Interviewer: The target is FabZ, a 3-hydroxyacyl-[acyl-carrier-protein] dehydratase from Nocardia: MTTPIELLPHRWPLLLLDRVAQVRPGENLHGYLRIKADDPWYADEFPCYLILESWLQAAGVLARWGSDDPDAALLVGRLHDVRLIRPAFAGETVVHRVDIVKAAAGAAICAGVSTVAGEPILQIGQAVVSLRGGTR

The starting design is a 73-residue minibinder: MTLEEFKKLSKDEQVEVVIKVFNKVPNNKKAIDFADVLVSKMLEIQEAIEEGKGEEAVELVKETEELVKEIKQ

The two are predicted to dock like this:
């Protein structure tokens, strides 16, 4: 079996991240997602839990960037202090800021925010993430 | 939908059915609180569809529909 993304329409993926930039390995990065009206997940708005998933994918890129296994998949543990401010709409670009707060033994604690035009739409106080093949 | 109706669908059509179920999830705090469970269900359903396990896929879709009802309350 290939990645989980290939079990859904490959072009309409659970891959919810267009690019990353300003990567500081082991520290932070920015991730980007353009919201499109023809996205299969889009109805009248882009779902908030998928904005969170997009942020977590950015966290996974950051965590993977500093590892010896760049192909490792992200596994998400516990989320704390997640605040939804508003959903996203077609034409908006969501910018994720992800910071590694603490890293140990194949896992990282991340925090950050997702913004549109500089205004927060989602805040993440704590996300525990680990890489596939670490402890599993 | 019935298991027999689901199994007659192509894999692409089965994925579309699944997406429509998840599109009913409201944009509220409860959806955020259940985000890890929602994504886990998506992955389990994907795996069941790929392996041709229609009975398992339908059961997981029904569980997801109940979760969506809970999130809406």
């Amino acid at each position: 079996m290939t990645t989980p993304i290939e079990l859904l329409p490959h072009r309409w993926p659970l891959l919810l991240l267009d690019r990353v930039a300003q990567v500081r390995p082991g520290e932070n990065l920015h991730g980007y997602l353009r919201i499109k009206a023809d996205d299969p997940w889009y109805a009248d708005e882009f779902p908030c839990y998928l904005i969170l998933e997009s942020w977590l994918q950015a966290a996974g890129v950051l965590a993977r960037w500093g590892s010896d296994d760049p192909d490792a998949a992200l596994l998400v543990g516990r989320l704390h202090d997640v605040r939804l401010i508003r959903p996203a709409f077609a034409g908006e670009t969501v910018v994720h800021r992800v910071d590694i707060v603490k890293a140990a033994a194949g896992a990282a604690i991340c925090a950050g925010v997702s913004t549109v035009a500089g205004e927060p739409i989602l805040q993440i106080g704590q996300a525990v993430v680990s890489l596939r093949g670490g402890t599993r | 939908m019935t298991l027999e109706e689901f199994k007659k669908l192509s894999k692409d059509e089965q994925v579309e059915v699944v997406i429509k179920v998840f599109n009913k999830v409201p944009n509220n705090k409860k959806a955020i609180d259940f985000a890890d469970v929602l994504v886990s269900k998506m992955l389990e359903i994907q795996e069941a569809i790929e392996e041709g396990k229609g009975e398992e896929a339908v059961e997981l879709v029904k569980e997801t529909e109940e979760l969506v009802k809970e999130i809406k309350q």

Where does it sit?

Designer: Its second and third helices and their connecting loop cover a largely hydrophobic site, including target L14, W41, C48, Y49 and V82. All structures and binding effects here are computed rather than measured.

Interviewer: Is the binder's N28→F variant going to bind worse?

Designer: Yes, it is predicted to. Loop residue N28 only grazes target C48 and L84, and with phenylalanine no reliable pose emerges. The ring may be too bulky there.

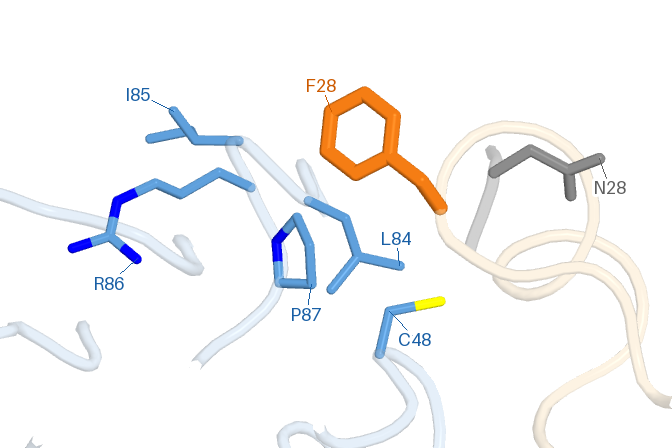
N28→F near target C48 and L84, with the old side chain gray, the new one orange and target residues blue. The close-ups each come from a single predicted structure, whose polar contacts are dashed; the text counts only contacts that most of the models share.

Interviewer: What is the expected outcome of I32→L with E50→Y?

Designer: Likely improved, making this the running best. On helix 3, leucine keeps isoleucine's contacts with target C48, L52 and V82 and adds L84 and L122, suggesting a better fit to this hydrophobic pocket. Position 50 makes no steady contact before or after, but neither mutation is tested alone.

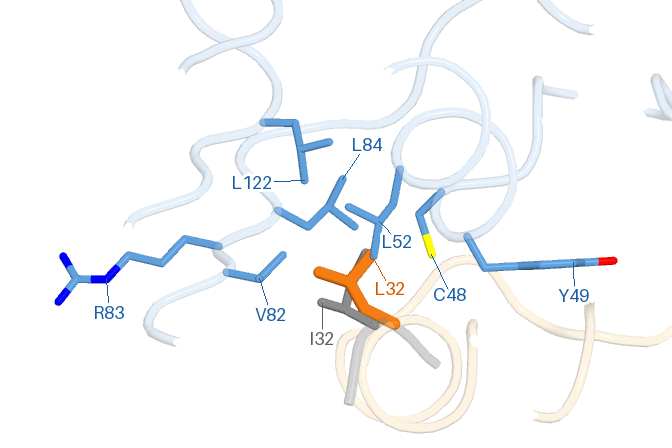
I32→L among target C48, L52, V82, L84 and L122.

Interviewer: What affinity change is expected for V15→K with D36→W?

Designer: A large decrease, with no dependable pose. V15, on helix 2, rests against target W12, while D36, on helix 3, brushes target V76. Either the new charge or the added bulk could be responsible.

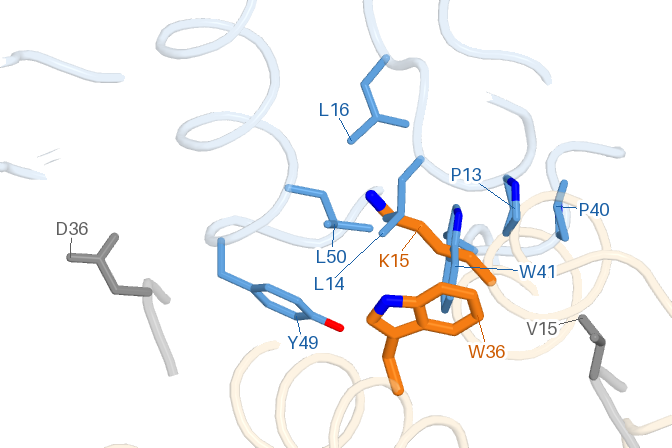
V15→K and D36→W with target P13, L14, W41 and Y49.

Interviewer: True or false: combining N27→Y, N28→D and L32→Y weakens binding.

Designer: True, greatly, in the prediction. N27 hydrogen-bonds to target E45 and the C48 backbone, N28 sits at the interface's edge, and L32 fills the pocket. With all three replaced, the binder has no clear placement.

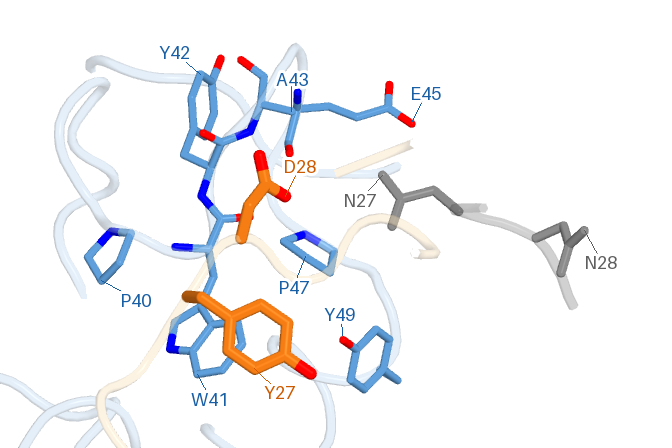
N27→Y and N28→D near target E45, P47 and Y49.

Interviewer: Will M42→Y bind worse?

Designer: No, it is predicted to bind better and becomes the running best. This helix 3 position keeps target L14 and W41, gives up Y49 and L50, and gains P13. A flat ring plausibly suits proline and tryptophan surfaces better than flexible methionine does.

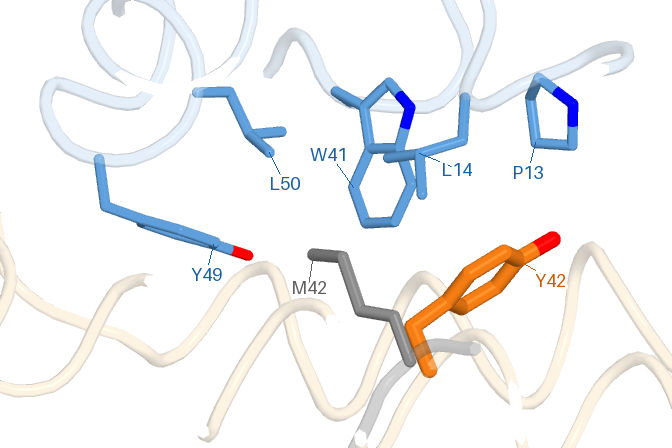
M42→Y beside target P13, L14 and W41.

Interviewer: How should N27→M, N28→V and Y50→D together compare with the running best?

Designer: Likely much impaired, without a convincing pose. Methionine cannot reproduce N27's hydrogen bonds, valine alters the neighbouring loop position, and aspartate removes the Y50 ring, which in the running best leans on target R11. Their effects cannot be separated here.

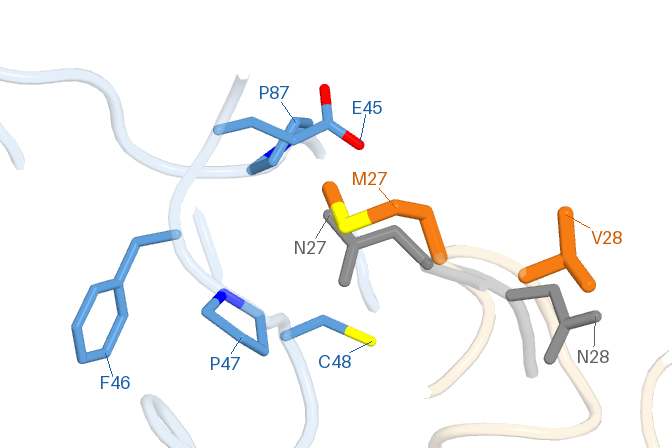
N27→M and N28→V near target E45, F46 and C48.

Interviewer: What is the expected affinity change for Y50→K?

Designer: A large decrease, and the pose becomes uncertain. Tyrosine can lie against target R11, whereas lysine probably brings two positive charges together.

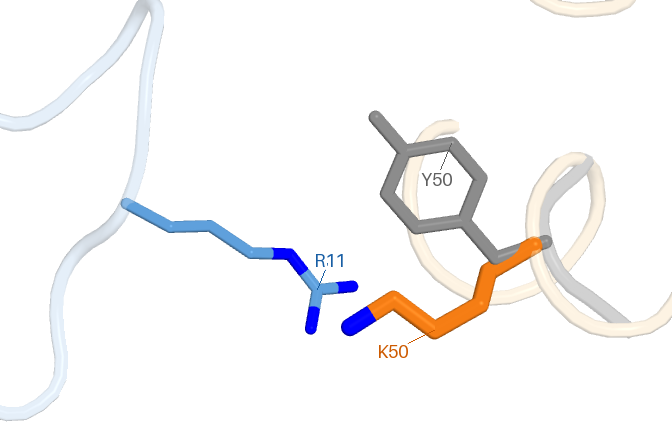
Y50→K beside target R11.

Interviewer: True or false: A35→G with Y42→F makes a weaker binder.

Designer: True, it is modelled as far weaker, with no settled pose. Glycine removes A35's methyl group from target Y49 and may loosen helix 3. Phenylalanine drops a hydroxyl near target P13, L14 and W41. This variant alone cannot tell us which matters.

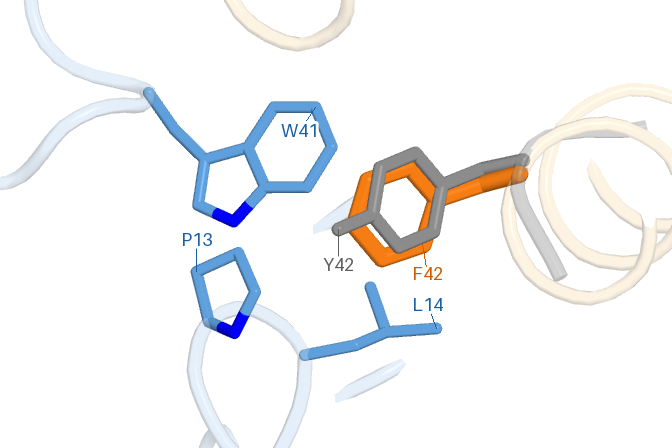
Y42→F beside target P13, L14 and W41.

Interviewer: Is N27→Y alone going to bind worse?

Designer: Yes, far worse by prediction, with no reliable placement. Asparagine's compact amide hydrogen-bonds to target E45 and the backbones of F46 and C48. Tyrosine probably cannot fit that arrangement, which could also suffice to explain the earlier variant containing it.

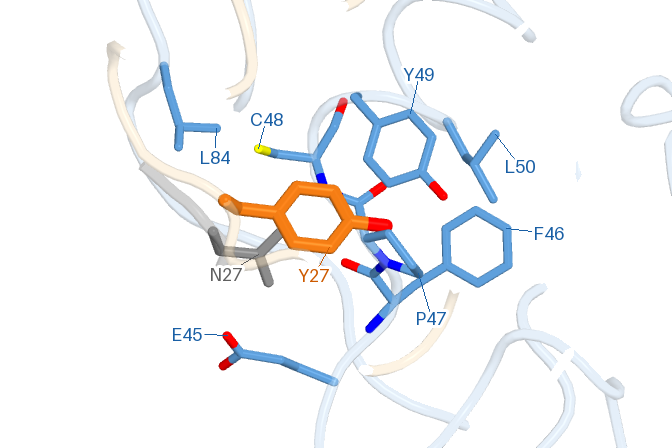
N27→Y near target E45, F46, P47 and C48.

Interviewer: Give the expected outcome of A31→Y with L38→K.

Designer: Likely severely impaired, leaving the pose unresolved. On helix 3, A31 skims target C48 and Y49, and L38 lies against that same tyrosine. Crowding at 31 or charge at 38 might disrupt this patch.

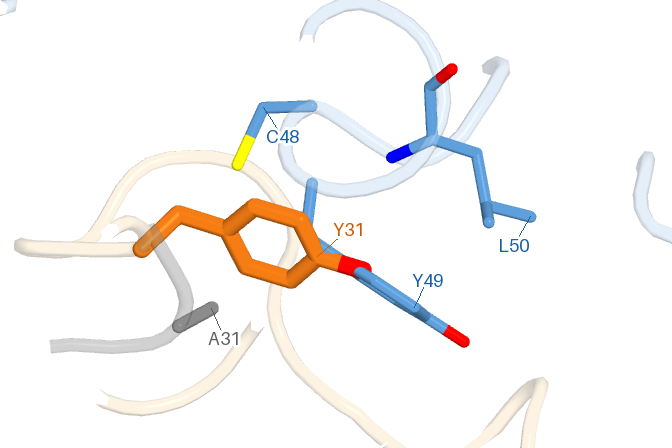
A31→Y near target C48, Y49 and L50.

Interviewer: What affinity change is expected from N28→V, V39→I and L43→A?

Designer: A steep decrease, with no trustworthy pose. N28 lightly touches target C48, V39 meets target E53, and L43 covers target L14. Branching in the loop, extra bulk at 39 or lost hydrophobic surface at 43 could each contribute.

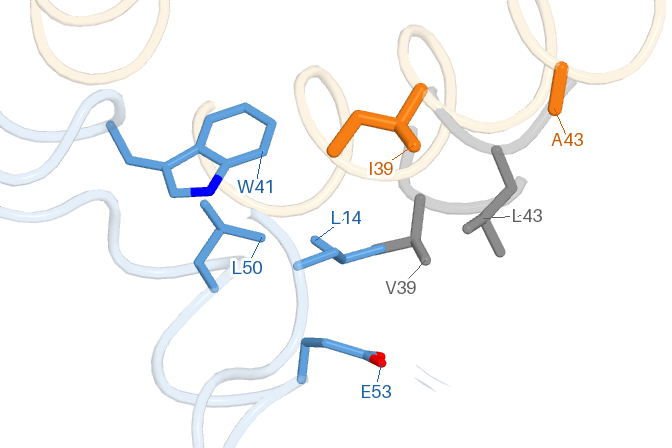
V39→I and L43→A near target L14 and E53.

Interviewer: True or false: V15→I with L43→Y weakens binding.

Designer: False; predicted binding barely shifts, so the running best stays. Isoleucine loses V15's faint contact with target W12, while tyrosine takes over leucine's place against target L14. Position 43 apparently has room for a ring.

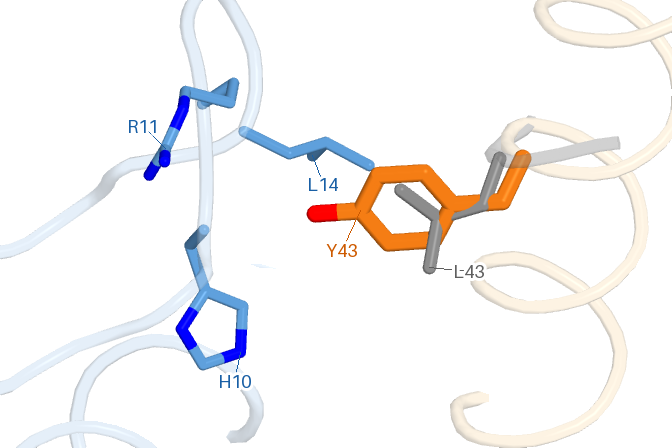
L43→Y beside target H10, R11 and L14.

Interviewer: Will L43→E bind worse?

Designer: Yes, the prediction is much worse, with no clear pose. Leucine and tyrosine both offer target L14 a nonpolar surface, and charged glutamate is probably costly to bury there.

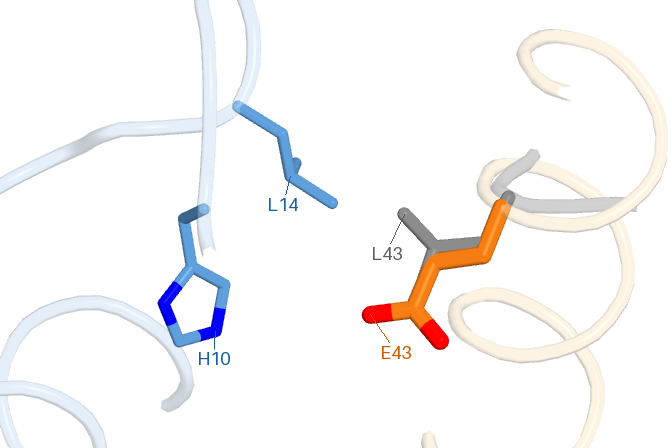
L43→E beside target H10 and L14.

Interviewer: How should N28→S with Q46→I compare with the running best?

Designer: Likely impaired. Serine stays peripheral, grazing target L84 as well as C48. On helix 3, Q46 hydrogen-bonds to the backbone of target W12, whereas isoleucine makes no lasting contact. Losing that bond is a plausible cause, though serine may contribute.

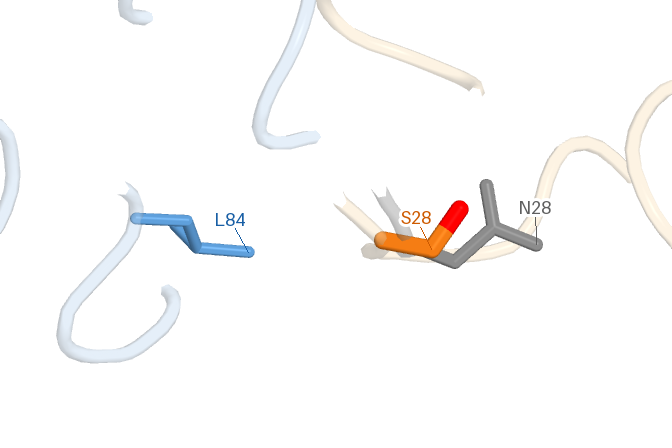
N28→S near target L84.

Interviewer: What is the expected affinity change for K29→E, Y42→F and E44→S?

Designer: An increase, and all three carry forward. Early in helix 3, K29 only brushes target V82, but glutamate hydrogen-bonds to the backbone of target L84. F42 retains target P13, L14 and W41, position 44 still has no steady contact, and binder V15 settles against target W12. No single mutation can take the credit. Still, the hydroxyl at 42 seems dispensable, which casts suspicion on A35→G in the earlier pair.

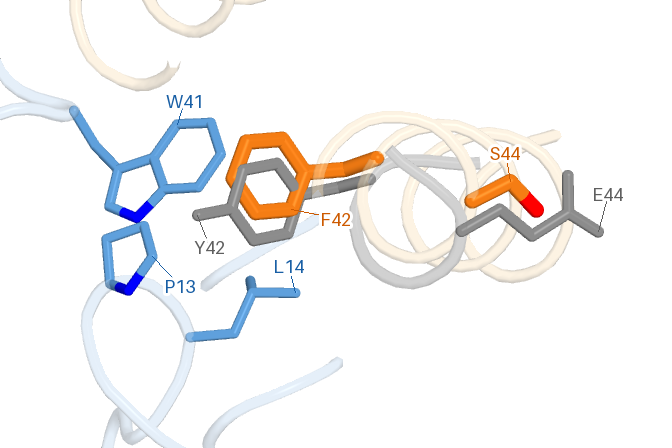
Y42→F and E44→S with target P13, L14 and W41.

Interviewer: True or false: L32→W makes a weaker binder.

Designer: True, it is computed to be far weaker and lacks a dependable pose. Leucine nestles among target C48, L52, V82, L84 and L122. That pocket also accepts isoleucine, but tryptophan probably overfills it, as tyrosine may.

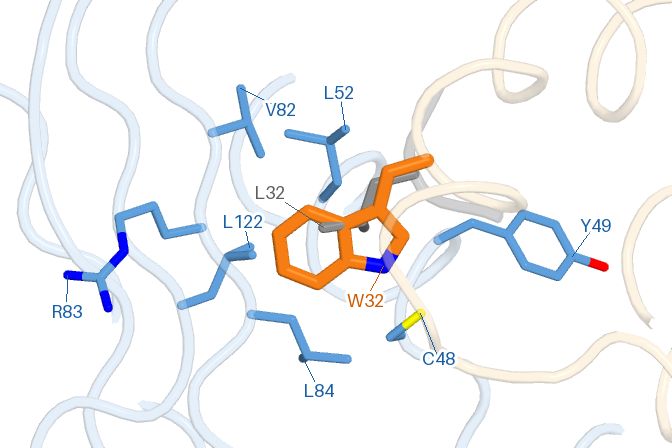
L32→W among target C48, L52, V82, L84 and L122.

Interviewer: Which design is best overall?

Designer: The one carrying K29→E, I32→L, M42→F, E44→S and E50→Y, predicted to bind far better than the start and with a confidently modelled interface: MTLEEFKKLSKDEQVEVVIKVFNKVPNNEKALDFADVLVSKFLSIQEAIYEGKGEEAVELVKETEELVKEIKQ

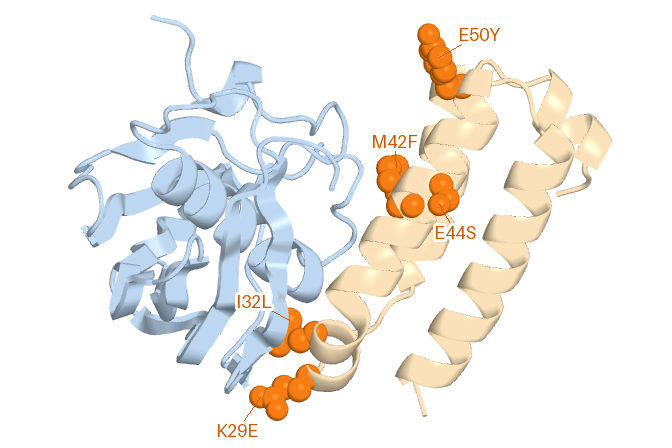
The final complex, with the target pale blue, the binder pale orange and side chains differing from the start as orange spheres.

Interviewer: What does this target want from a binder?

Designer: The predictions favor leucine at 32 in the pocket around target L52 and V82, an aromatic ring at 42 against target P13, L14 and W41, and leucine or tyrosine at 43 over target L14. Binder V15, I19 and F22 extend this hydrophobic face, while V25, A35 and L38 surround target Y49.

They also favor hydrogen bonds to the target's backbone, most clearly from asparagine at 27, and more tentatively from glutamate at 29 and glutamine at 46. They disfavor large rings at 27, 28 and 32, glutamate at 43, lysine at 50 and, less certainly, glycine at 35.